# Fitting a helical minibinder to a NUDIX hydrolase

How can two helices grip a surface that mixes greasy strands, proline- and glycine-rich loops, and charged arginines? Nonpolar groups need cover, backbone groups need hydrogen-bond partners, and salt bridges must compete with water. The surface here belongs to a NUDIX hydrolase from Luteimonas, and the binder has 83 residues. All structures and binding outcomes below are computed, not measured in an assay.

Target sequence: MAKPTVAGPPVVNERGERLLAFHAAHASPPPRPADFALVLASRGSQVLLVRNARRGLWELPGGWIEPGEAAEHCALRELHEESGYRATALRALGWIGIAGTATGNGAPSTGAIFAARIDGEHAFLAGDEISDAALWLPAALPPDTSAIDAWLVARLAMPE

Starting binder: MSKFLKIKLKSTDPEDRAIEEDLLELFEEKYEEVEKMSPNDPKFEEKRQVLEDYLDYLEYVVEDKEDVKELFKEVDELKNRRK

Each candidate is made from, and compared with, the best design so far. Mutations always refer to the binder.

## Candidate 1

Consider D53M, in helix 2. Does it raise, lower, or preserve binding?

Prediction: It raises it greatly. D53 forms a salt bridge with target R32 and lies against P108. Methionine gives up the bridge, still touches both residues, and also reaches target A107. Covering this loop with a flexible nonpolar chain seems worth more than pairing charges. D53M is carried forward.

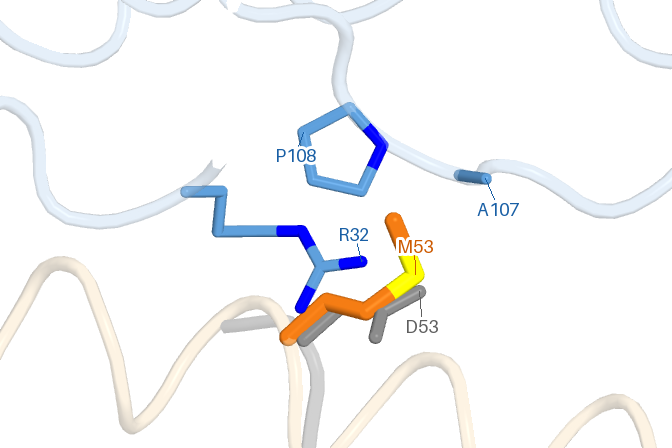
D53M beside target R32, A107 and P108, with the old side chain gray, the new one orange and target residues blue. Here and below, any dashes link polar atoms that lie close in one sampled model; the text goes by what most predictions agree on, which may be fewer bonds.

## Candidate 2

With E15D, in helix 1, does the binder become less sticky toward the target?

Prediction: Yes, less sticky. E15 touches target P4 and W151, hydrogen-bonds to W151, and pairs with R155. Aspartate holds no lasting contact, probably because it is one carbon too short. E15 stays.

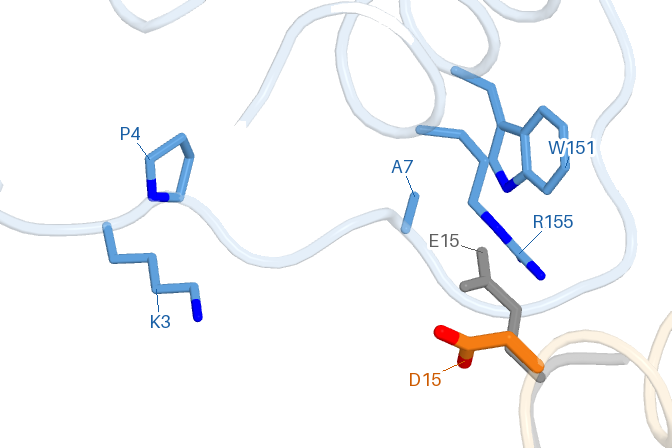
E15D with target P4, W151 and R155.

## Candidate 3

What is the binding outcome of M53E?

Prediction: A reduction. Glutamate restores the salt bridge to target R32 and still meets P108, but loses A107. Two different acids have now trailed methionine, suggesting that nonpolar coverage matters more here. M53 stays.

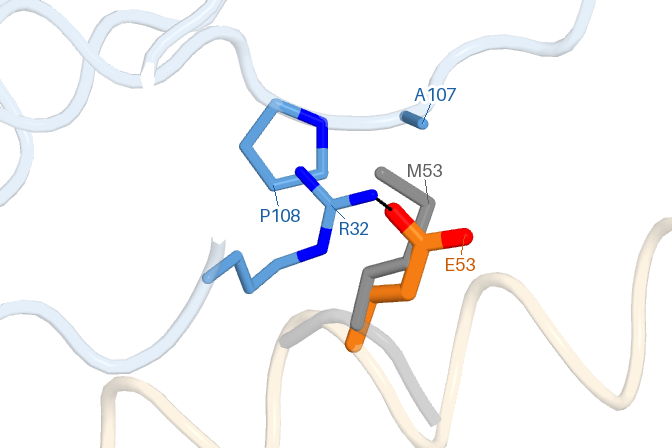
M53E with target R32, A107 and P108.

## Candidate 4

Consider P14Q with Y57N. Do they raise, lower, or preserve binding?

Prediction: They lower it sharply, leaving no reliable bound arrangement. P14 only grazes target A7. Y57, in helix 2, nestles among target P31, W95, G97 and P108, hydrogen-bonding to T110 and the S109 backbone. Losing that ring is the likelier cause, though the pairing prevents certainty. Both mutations are dropped.

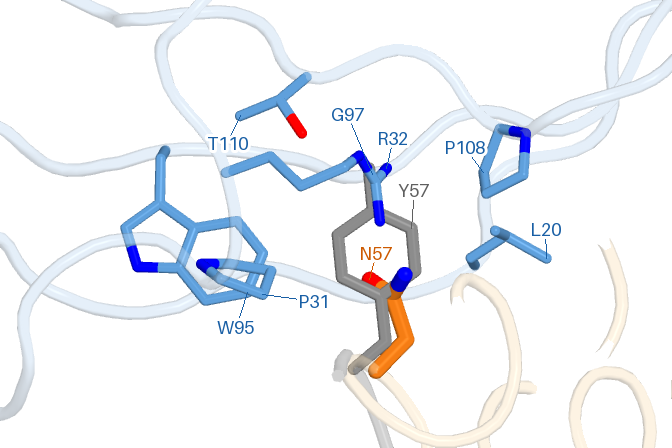
Y57N among target P31, W95, G97, P108 and T110.

## Candidate 5

With M53E and Y54F, does the binder become less sticky?

Prediction: Yes, less sticky. Position 53 again trades target A107 for the R32 bridge. F54 keeps target L20 and P108 and adds A99, but lacks a hydroxyl and loses the bond to the G106 backbone. Binder E15 also loses its salt bridge. Since M53E is unfavorable alone, Y54F's share is unclear. Neither is kept.

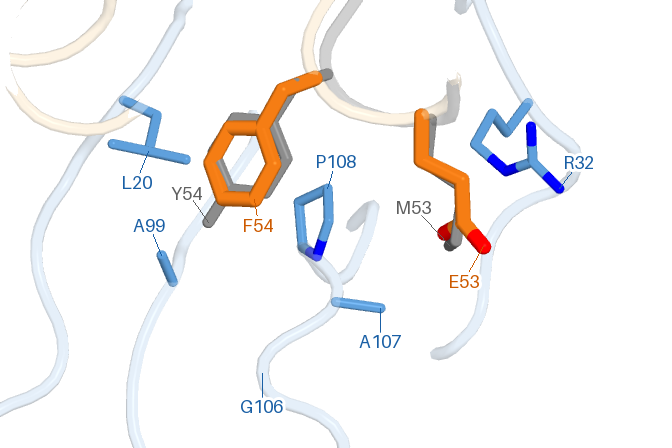
Y54F and M53E near target L20, R32, G106, A107 and P108.

## Candidate 6

What is the binding outcome of L26V with E28I, both in helix 1?

Prediction: An improvement. The smaller valine touches target L20 just as leucine does, and position 28 has no stable target contact before or after. The contacts do not explain the gain. Both mutations are carried forward.

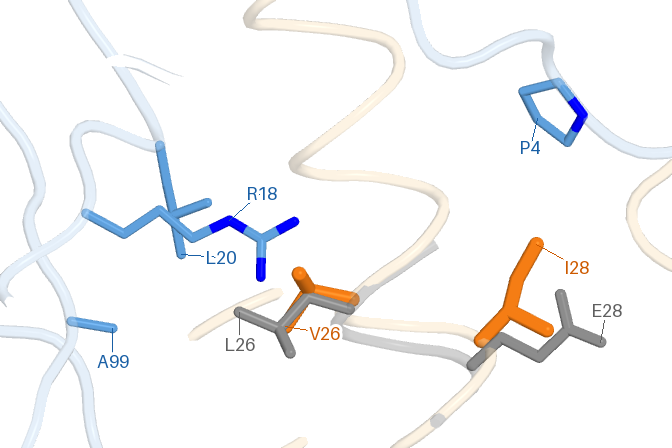
L26V and E28I with target R18, L20 and A99.

## Candidate 7

Consider E46N with M53L, both in helix 2. Do they raise, lower, or preserve binding?

Prediction: They lower it. E46 hydrogen-bonds to target N105, which the shorter asparagine merely brushes. Branched L53 keeps target R32 and P108 but misses A107. Either loss of reach could be responsible, and new contacts elsewhere, including a Y57 hydrogen bond to target R32, do not compensate. Both are dropped.

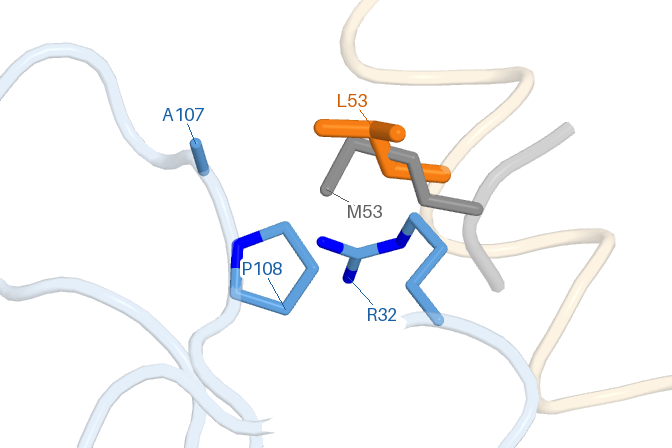
M53L with target R32, A107 and P108.

## Candidate 8

With I28W and K30H, does the binder become less sticky?

Prediction: No, about equally sticky. Position 28 remains out of steady contact, and histidine rests against target G106 as lysine does. Binder Y60 gains a hydrogen bond to the target P30 backbone without evident benefit. The best design so far stands.

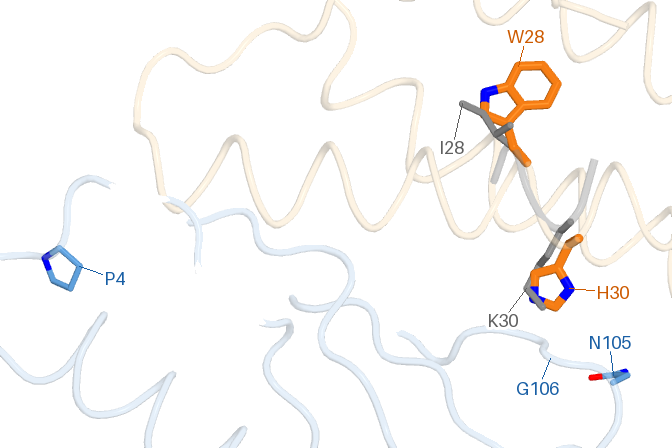
K30H and I28W with target P4, N105 and G106.

## Candidate 9

What is the binding outcome of V50T, M53D, Y54F and Y57E together?

Prediction: A large reduction, with no dependable placement on the target. The original helix 2 residues cover target A107 and P108, and both tyrosines make hydrogen bonds. The mutations remove the Y54 hydroxyl and put polar or charged groups against largely nonpolar surface. Their combined cost plausibly undoes the interface. None is kept.

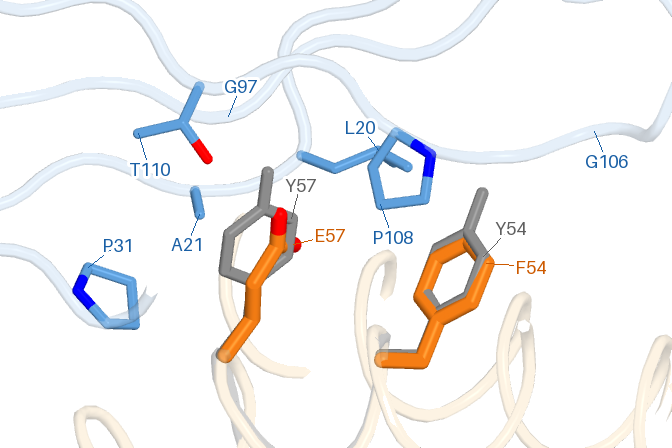
Y57E and Y54F, overlaid on the earlier design's pose, near target L20, P31, G106, P108 and T110.

## Candidate 10

Consider K6N, D22T, L23A and K83N. Do they raise, lower, or preserve binding?

Prediction: They raise it. Loop positions 6 and 83 make no lasting target contact. In helix 1, T22 replaces a salt bridge to target R18 with packing against R18 and L20, while A23 still touches L20. Binder V26 loses target L20, but R17 gains target T5 and A7, and P14 forms a backbone hydrogen bond with target G8. Less bulk may let the helix settle differently, though no mutation is isolated. All four are carried forward.

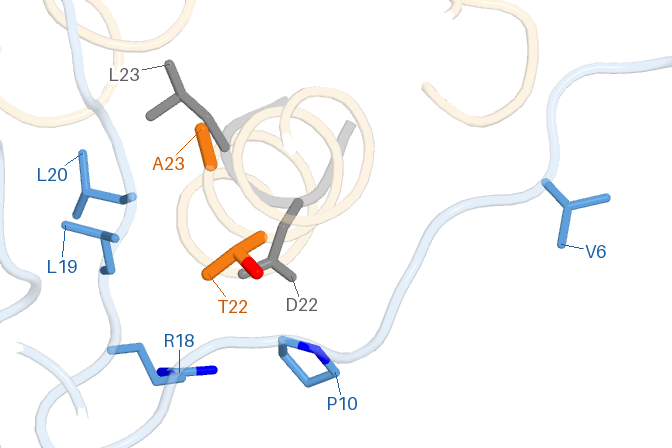
D22T and L23A with target R18, L19 and L20.

## Candidate 11

With E52K, in helix 2, does the binder become less sticky?

Prediction: Yes, less sticky. Neither residue holds a target contact, yet binder P14 and R17 lose their links to target G8, T5 and A7. The charge reversal may act indirectly, but local contacts do not show how. E52 stays.

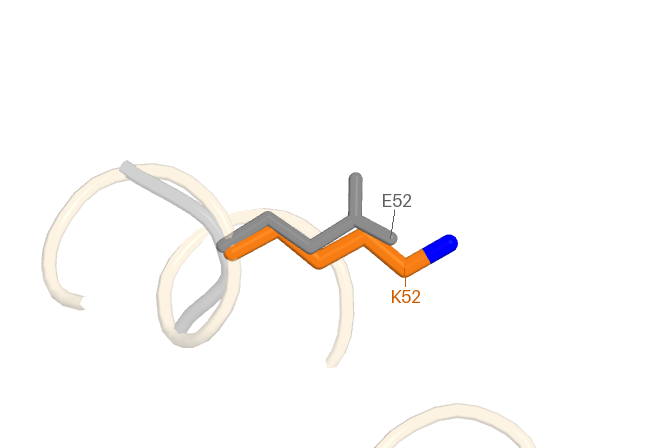
E52K, with no target residue close enough to draw.

## Candidate 12

What is the binding outcome of R17W?

Prediction: A reduction. R17 lies along target T5 and A7, whereas tryptophan meets P4 and A7. Binder V26 regains target L20 as T22 loses it. A rigid ring may follow this loop less well than a flexible chain. R17 stays.

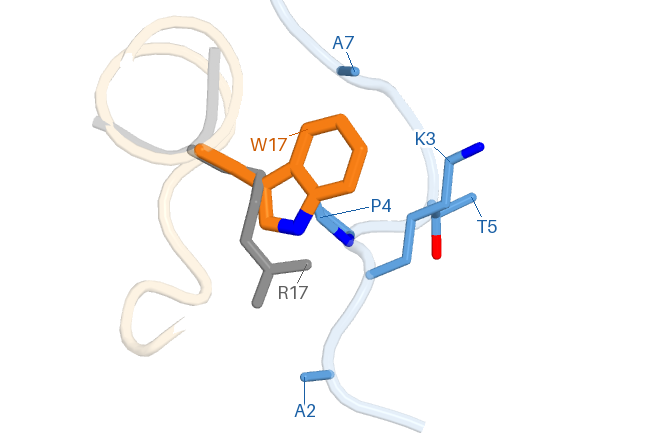
R17W with target P4, T5 and A7.

## Candidate 13

Consider E29Y, in helix 1. Does it raise, lower, or preserve binding?

Prediction: It lowers it sharply. E29 forms a salt bridge with target R18, while tyrosine finds no steady partner. Binder T22 also loses target L20, and Y54 its bond to the target G100 backbone. With D22 gone, E29 may be an important acidic tether for that arginine. It stays.

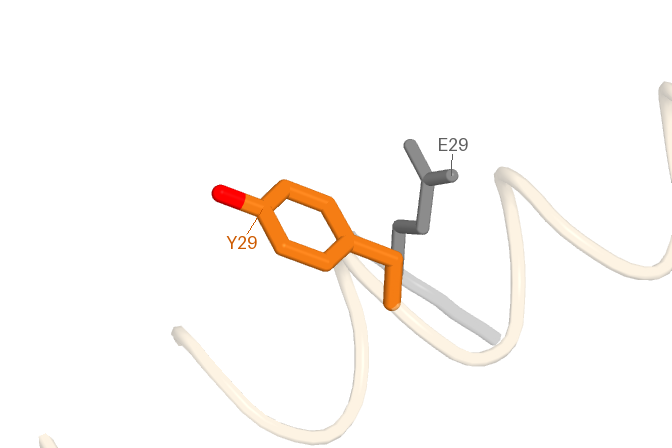
E29Y, with the old binder overlaid on the new pose and no target residue near enough to draw.

## Candidate 14

With V26L, M53D, Y57L and E59L, does the binder become less sticky?

Prediction: Yes, less sticky. L26 only skims target R18 and A99, D53 trades A107 for the R32 bridge, and position 59 stays clear of the target. L57 keeps target L20, W95, G97 and P108, but loses P31 and tyrosine's hydrogen bonds. Binder E29 also loses its salt bridge. The retained nonpolar packing may be why a bound arrangement survives. All four are dropped.

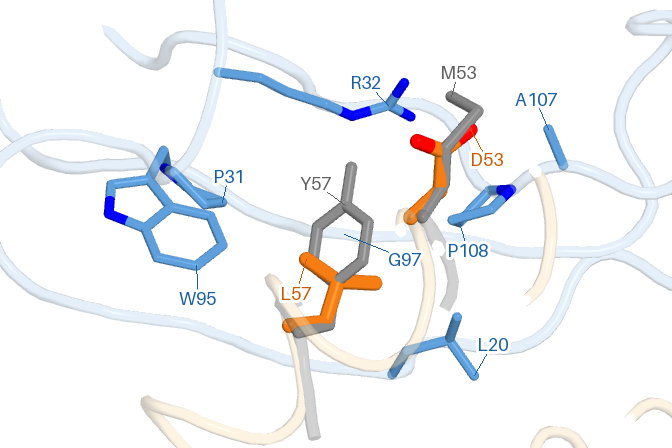
Y57L and M53D near target R32, W95, G97, A107 and P108.

## Candidate 15

What is the binding outcome of P14D with D16R?

Prediction: A reduction. D14 loses the backbone hydrogen bond to target G8. R16 gives up the salt bridge to target R155 and only grazes F22. Like charges may repel, and proline may help shape the start of helix 1, but the effects cannot be separated. Neither is kept.

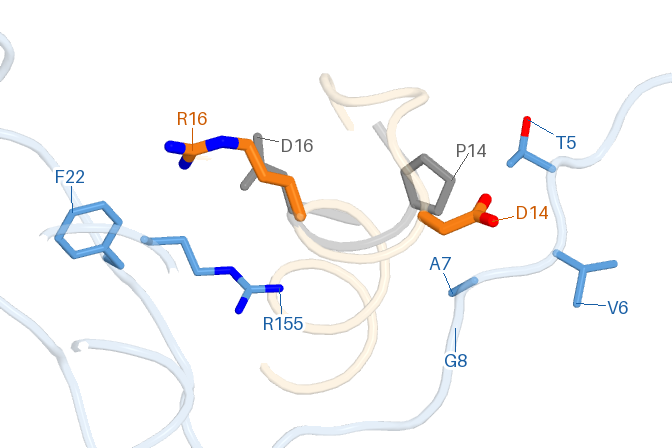
P14D and D16R near target A7, G8, F22 and R155.

## Candidate 16

Consider T12V, V26S, E29R and Y57P. Do they raise, lower, or preserve binding?

Prediction: They lower it greatly, and no credible complex emerges. Loop residue T12 only brushes target T5, but V26 rests on target R18 and A99, and E29 pairs with R18. Proline removes the Y57 ring and probably distorts helix 2. With several likely causes, none can be singled out. All are dropped.

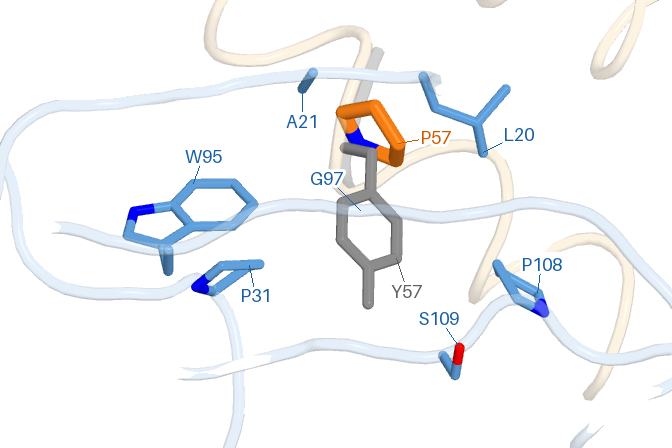
Y57P among target P31, W95, G97, P108 and S109.

## Candidate 17

With D16L, A18K, I19F and Y54F, does the binder become less sticky?

Prediction: Yes, much less sticky. L16 cannot form the salt bridge to target R155. K18 loses alanine's contact with target G8, and F19 exchanges target L20 for F22. F54 loses target A107 and the hydrogen bonds to the G100 and G106 backbones. Crowding and lost polar bonds may both contribute. None is kept.

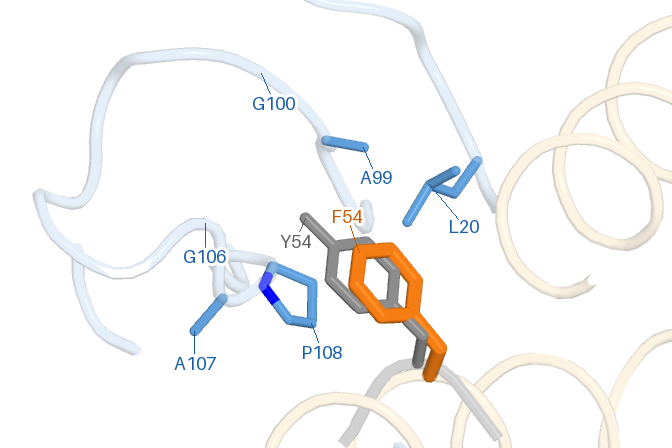
Y54F near target L20, G100, G106, A107 and P108.

## What the target wants

The best design overall is candidate 10, predicted to bind far better than the start, with a confidently modelled interface. It carries K6N, D22T, L23A, L26V, E28I, D53M and K83N.

Final binder: MSKFLNIKLKSTDPEDRAIEETALEVFIEKYEEVEKMSPNDPKFEEKRQVLEMYLDYLEYVVEDKEDVKELFKEVDELKNRRN

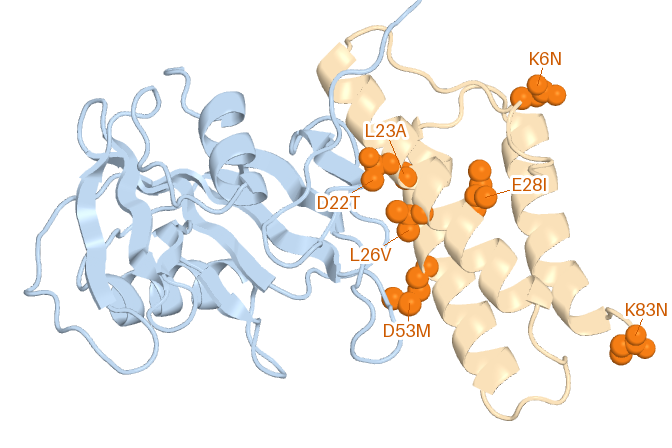
The final complex, with the target pale blue, the binder pale orange and side chains that differ from the start as orange spheres.

On helix 2, the predictions favor a long, flexible, nonpolar M53 spanning target R32, A107 and P108. They also favor tyrosines that both pack and hydrogen-bond: Y54 against the target's G100–P108 loop, and Y57 between target W95 and P108. Every candidate replacing either tyrosine fares worse, although each carries other mutations. Binder E46 and Y60 extend the interface to target N105 and H23.

On helix 1, the predictions favor acids that reach target arginines: E15 and, less directly tested, D16 for R155, and E29 for R18. Between them, nonpolar I19 covers target L20 and W151, compact T22, A23 and V26 line the surface around target R18 and L20, and P14 and R17 follow the target's T5–G8 loop.

The predictions argue against acids at binder position 53, a shorter acid at 15, tryptophan at 17, losing the charge at 29, and polar or helix-breaking replacements for Y57. They also caution against assuming that a position without contacts, such as 52, is free to change.